Scientist: A tryptophan stands out on a helix of our target, the transcriptional regulator KmtR, in a site that also takes in nearby strands and loops. The binder is a 72-residue minibinder.

Target: MHEDTKKCTLNADSQYADFAAEVFSLLADATRVRIILALRAGEKSVGELAEAVGKSPTAVSQHLAKLRWGRIVEPRQDGNRVYYRLIDEHARELVTHAVFQAEHVVNGVPRHHRTGEGTYTTDTGAATGQQDD

Starting binder: LQMMIDFYRRQIAEAERVMASLRAGLANVAQDEDGAEVREDRQGLEDLLGIERSTKEHRQRLLARALRIQAQ

Modelled complex:
């Protein structure tokens, strides 16, 4: 049937389930999401990340430590300079999907955008405004 | 279980090597220079040392748990 799905890895009893949950917990922070988004364009130093996410370098270093725990980012030394980069595509894809899901939740159902001339007044948002229950 | 123990041991050993290299590099970046780029470079190496220490400590906790489970 579908033996190519790696049954042991993706089944409900997968030995990786606890590790996967830790990965999600390490991604469950808005600043860490912003750090990952900033690293999509390439590697950055702590100072560059601090500017990009609007936090102190100390706070960014603490977030990078947690991302290192999950092997989400890796350092690269170039002489005395240190840069950080995403270790692979997995964390980038997880964060990208989460951001797109959030965009859909915030912006509502796409059908409303197709029917209006840029108005959002009707089926979803209006329920709290002028409409009766 | 043994695969996870082997993985944690390798990662701890790697972190120790990286930390030793960083300590040596910090010793070579003299504190007698006061330029902004030298301070930023030193801070970057110190930040990385702290990050690697935190990562090693986290993996040591995971290894200890795995060894307790294996001993049962």
């Amino acid at each position: 049937m579908h033996e190519d799905t790696k049954k042991c890895t993706l089944n409900a009893d997968s030995q990786y389930a606890d590790f996967a949950a830790e990965v999600f917990s390490l991604l469950a922070d808005a600043t860490r999401v912003r750090i990952i988004l900033a690293l999509r364009a390439g590697e950055k130093s702590v100072g560059e990340l601090a500017e990009a996410v609007g936090k102190s370098p100390t706070a960014v270093s603490q977030h990078l430590a947690k991302l290192r725990w999950g092997r989400i980012v890796e350092p690269r030394q170039d002489g005395n300079r240190v840069y950080y980069r995403l270790i692979d595509e997995h964390a980038r894809e997880l964060v990208t999907h989460a951001v797109f899901q959030a965009e859909h939740v915030v912006n509502g159902v796409p059908r409303h955008h197709r029917t209006g001339e840029g108005t959002y007044t009707t089926d979803t948002g209006a329920a709290t405004g002028q409409q009766d229950d | 279980l043994q695969m996870m123990i082997d993985f944690y041991r390798r990662q701890i050993a790697e972190a120790e090597r990286v930390m030793a290299s960083l300590r040596a590099g910090l010793a070579n970046v003299a504190q007698d220079e006061d330029g902004a780029e030298v301070r930023e470079d030193r801070q970057g190496l110190e930040d990385l040392l702290g990050i690697e220490r935190s990562t090693k400590e986290h993996r040591q906790r995971l290894l200890a748990r795995a060894l307790r489970i294996q001993a049962q």

How do they fit together?

Colleague: The binder's second helix runs from the target's N80 and R81, across its strands, to R68 and that tryptophan, W69. The first helix adds contacts with target R71 and N80. Every structure and effect we discuss is computed, not measured.

Scientist: Each mutation goes into the binder's running best. Does the F7Y variant still hold onto the target as well as the start?

Colleague: Yes, about as well, by prediction. The first-helix ring leaves target R71 and rests against target F19 instead. One contact may simply offset the other, and F7 stays.

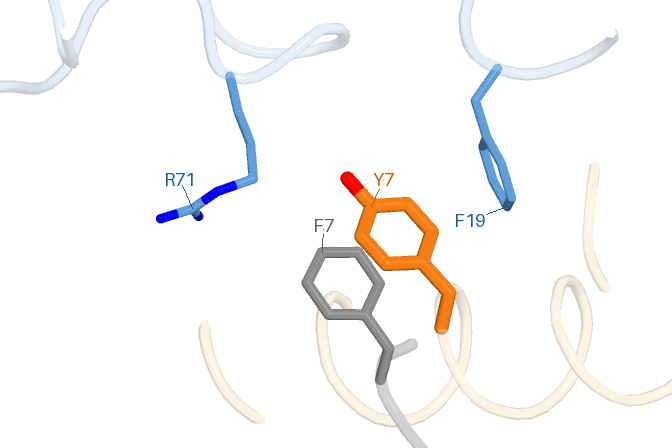
F7Y near target F19 and R71, with the old side chain gray, the new one orange and target residues blue. Throughout, dashed lines are the polar contacts of just the one model drawn; the text follows the consensus of the predictions, so the two can differ.

Scientist: Predict the direction in which L22A shifts affinity.

Colleague: Upward; predicted affinity rises greatly. In the first helix, L22 only grazes target Q77. With alanine there, the backbone hydrogen-bonds to Q77, and the binder's neighboring S21 bonds to it too, though binder L48 loses target Y84. The smaller side chain probably lets the helix settle against the strand. This design becomes the running best.

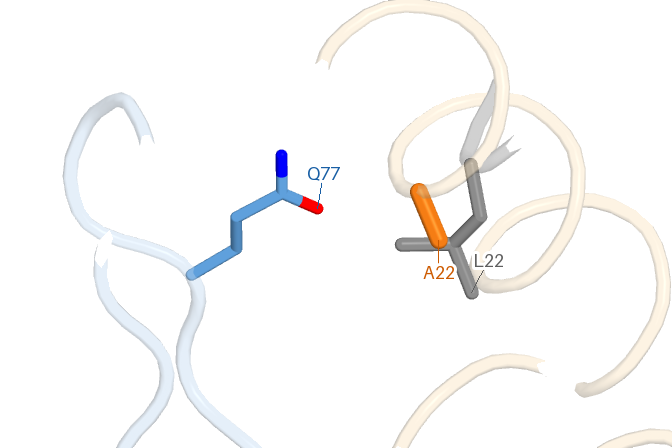
L22A beside target Q77.

Scientist: Does H58F gain or lose affinity compared with the running best?

Colleague: It is predicted to lose affinity. H58, in the second helix, lies against target W69 and hydrogen-bonds to target E22. Phenylalanine keeps the ring contact but has no polar atom for that bond, a plausible cause. Binder I51 also loses target L64 and Y84.

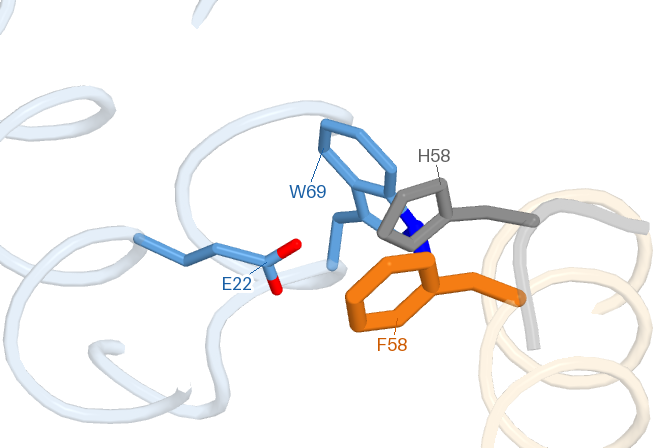
H58F with target E22 and W69.

Scientist: Does F7M leave binding unchanged?

Colleague: Yes, modelled binding is about the same. In the running best, F7 touches both F19 and R71 of the target. Methionine keeps only F19, and binder Q11 loses its hydrogen bond to R71. A flexible hydrophobic side chain seems sufficient, but F7 is retained.

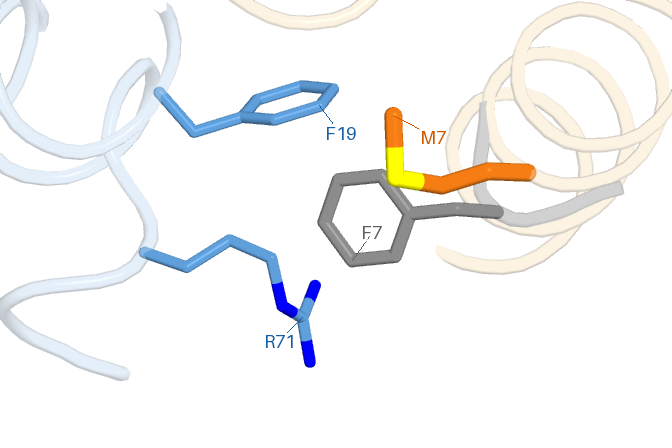
F7M with target F19 and R71.

Scientist: In which direction does D41Y push binding?

Colleague: Downward, in the prediction. D41, in the second helix, rests on target N80, while tyrosine spreads over target G79, N80, R81 and V82. Some contacts form elsewhere, but the binder's Q11, S21 and V29 each lose one. The bulky ring may unseat the first helix.

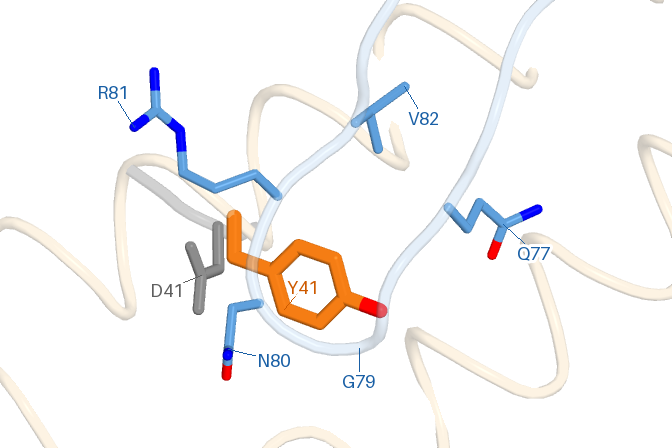
D41Y with target Q77, G79, N80, R81 and V82.

Scientist: Does the D41P variant hold on as well as the running best?

Colleague: No, it is expected to hold on less well. Proline still touches target N80, and binder E14 and R59 gain salt bridges, but Q11 again loses its bond to target R71. Proline lacks the backbone hydrogen that helices use, so it may distort this one.

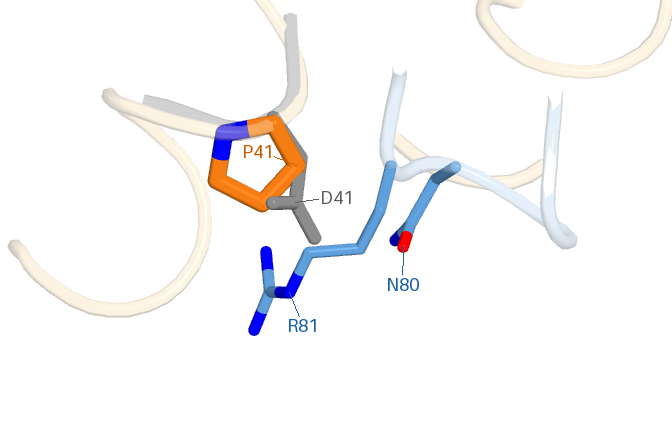
D41P beside target N80 and R81.

Scientist: Which way would you predict L45H shifts affinity?

Colleague: Downward; predicted affinity drops. From the second helix, L45 nestles against target Q77, N80 and V82. Histidine still touches Q77 and V82, and hydrogen-bonds to Q77 and the N80 backbone, while binder Q11 loses its bond. The new bonds may not repay the cost of taking a polar ring out of water.

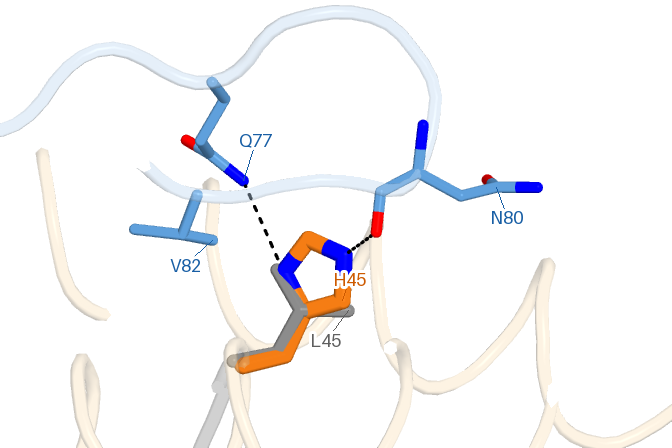
L45H among target Q77, N80 and V82.

Scientist: Explain whether G25V gains or loses affinity.

Colleague: Neither; computed affinity is roughly conserved. G25, in the first helix, hardly reaches target Q77 and N80. Valine leans on N80, but binder L45 loses that contact and S21 loses its backbone bond to Q77. It looks like an even trade, and glycine stays.

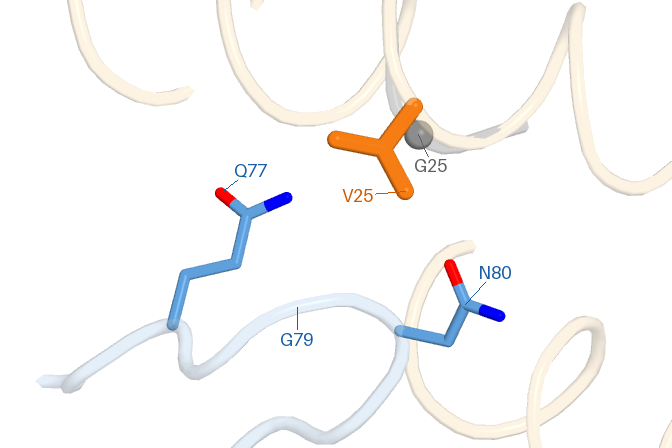
G25V near target Q77, G79 and N80.

Scientist: Does L48V leave binding unchanged?

Colleague: No, predicted binding goes down. L48, midway along the second helix, covers target P75 and V82. Valine keeps V82 and exchanges P75 for Y84, while binder S54 loses its hydrogen bond to target W69. Leucine's longer reach seems to suit this hydrophobic patch.

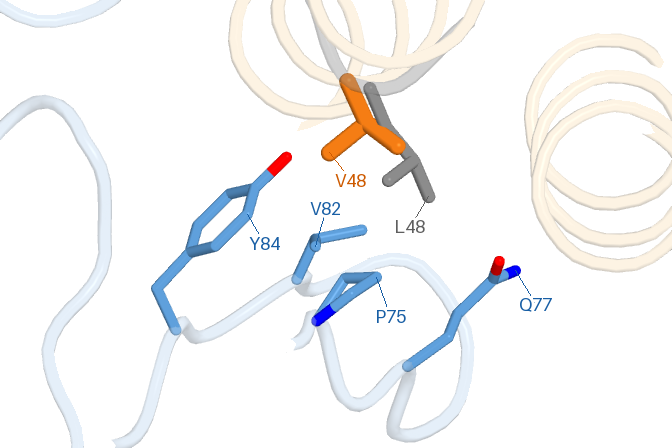
L48V with target P75, Q77, V82 and Y84.

Scientist: In which direction does E52D push binding?

Colleague: Downward, as modelled. Both acids form a salt bridge from the second helix to target R68, so the contacts don't explain the drop. Aspartate's shorter reach or poorer fit to helices could contribute.

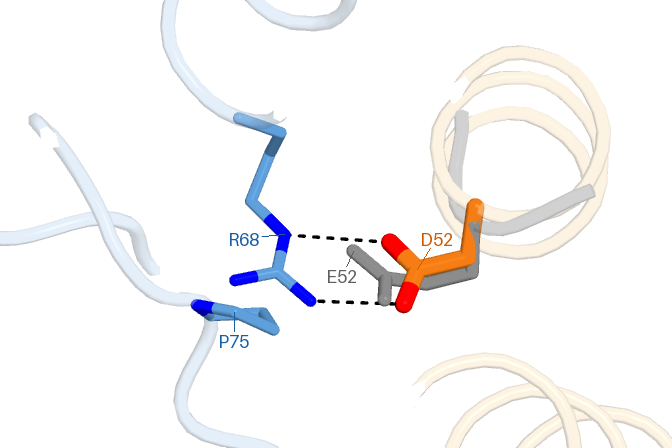
E52D with target R68 and P75.

Scientist: Does the V18I variant hold onto the target as well as before?

Colleague: Yes, and it is predicted to hold even better. V18, in the first helix, only brushes target P75, whereas isoleucine sits against its ring. The extra carbon probably fills a small hydrophobic gap. V18I joins L22A in the running best.

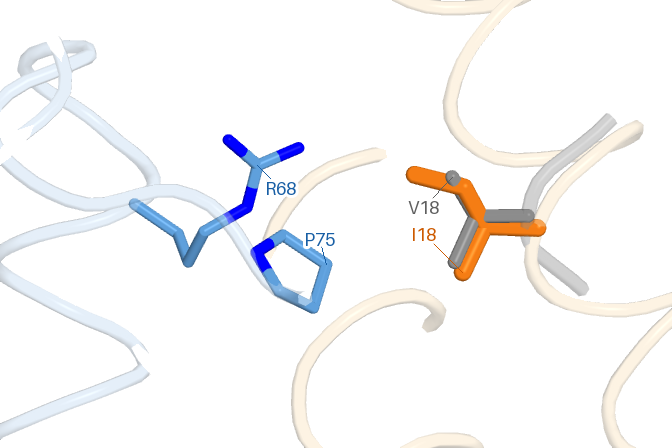
V18I near target R68 and P75.

Scientist: Predict how A22K shifts affinity.

Colleague: Downward; predicted affinity drops sharply. In the running best, A22 makes only glancing contact with target Q77. With lysine, the binder cannot be placed reliably, so there are no contacts to interpret. Since leucine also fares much worse than alanine, lack of room is a reasonable inference.

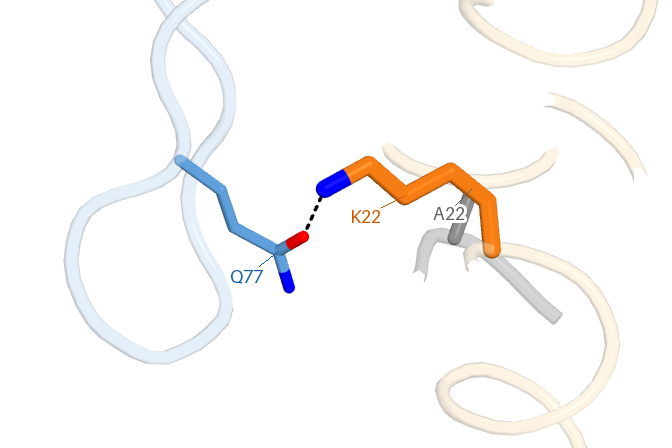
A22K with target Q77.

Scientist: Does H58W gain or lose affinity against the running best?

Colleague: It loses affinity in the prediction. Tryptophan keeps the contact with target W69 but gives up histidine's hydrogen bond to target E22. Phenylalanine does the same, which suggests that a compact polar ring suits this spot.

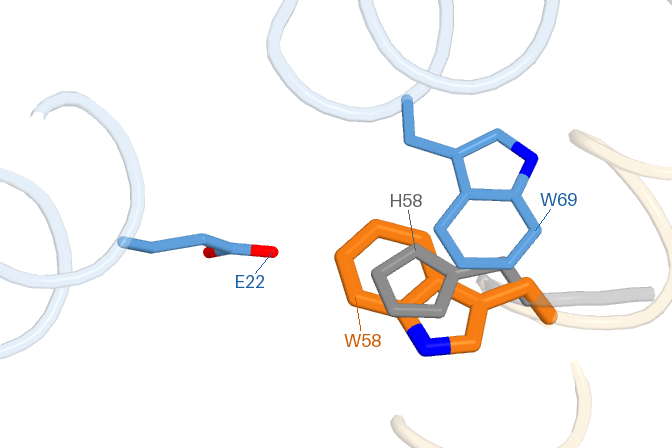
H58W beside target E22 and W69.

Scientist: Does G44V leave binding unchanged?

Colleague: No, computed binding goes down. G44, in the second helix, scarcely meets target V82. Valine makes that contact, but binder L45 loses it. Binder E37 also loses its salt bridge to target R81, though R59 gains a bond to the target's R68 backbone. The added bulk may crowd out a useful neighbor.

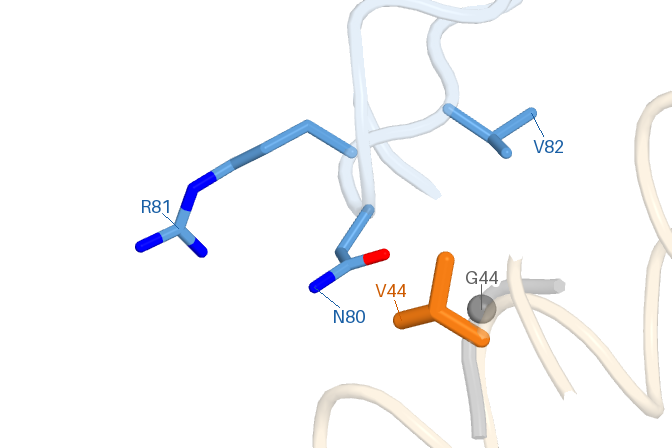
G44V near target N80, R81 and V82.

Scientist: In which direction does R61K push binding?

Colleague: Nowhere; predicted binding stays about level. R61, in the second helix, just skims target W69, and lysine has no lasting target contact. The position seems peripheral, and arginine stays.

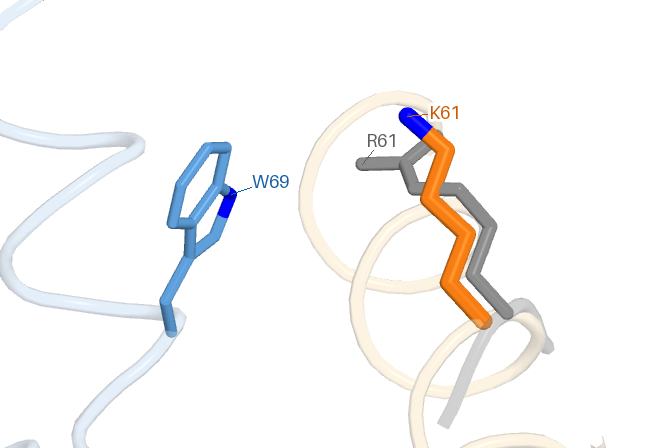
R61K near target W69.

Scientist: Does the R59Y variant hold on as well as the running best?

Colleague: Yes, and even better, by prediction. In the second helix, both side chains lie against target W69 and hydrogen-bond to its backbone. Binder E37 loses its salt bridge to target R81, so the contacts don't explain the gain. Perhaps a neutral ring is more comfortable than a positive charge near target R71. R59Y is carried forward.

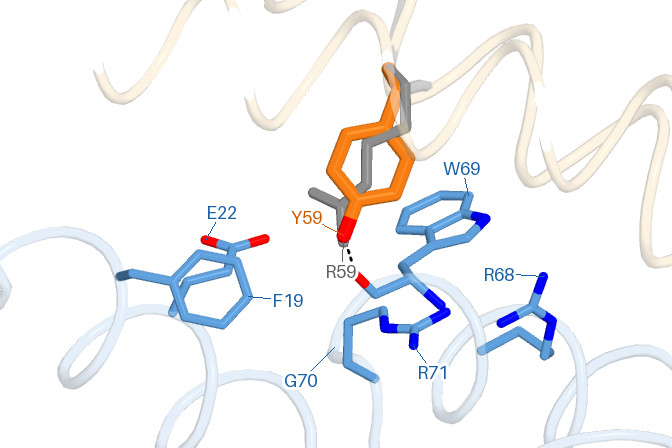
R59Y with target F19, E22, R68, W69, G70 and R71.

Scientist: Which design is best overall?

Colleague: L22A+V18I+R59Y, which is predicted to bind far better than the start.

Its sequence: LQMMIDFYRRQIAEAERIMASARAGLANVAQDEDGAEVREDRQGLEDLLGIERSTKEHYQRLLARALRIQAQ

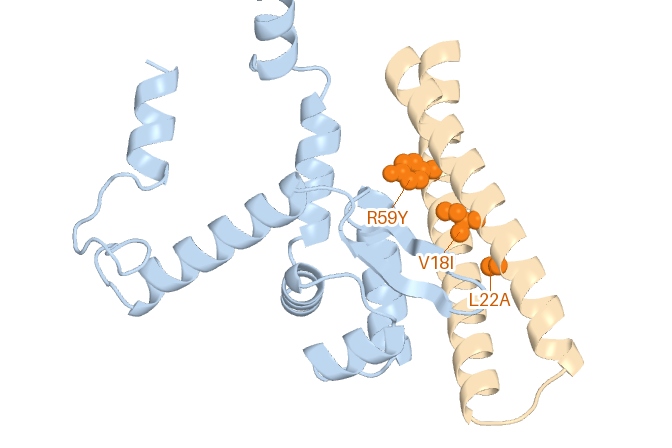
The final complex, with the target pale blue, the binder pale orange and the L22A+V18I+R59Y side chains as orange spheres.

Scientist: So what does this target want from a binder?

Colleague: The predictions favor a hydrophobic middle: binder I18, L45 and L48 over target P75 and V82, with I51 against target L64, A65 and Y84. They favor a small residue at binder position 22, beside S21 and its bonds to target Q77, and glutamate over aspartate at 52, facing target R68. Around target W69, the best design has S54, H58 and Y59, all able to hydrogen-bond. Histidine beats the larger rings tried at 58, although its bond to target E22 is absent from the final model. Binder position 7 accepts phenylalanine, tyrosine or methionine against target F19.

On the binder, the predictions disfavor long side chains at 22 most strongly. They also disfavor tyrosine or proline at 41, valine at 44 or 48, and histidine at 45. Added contacts alone are a poor guide, because a side chain that gains them can cost the rest of the binder its own.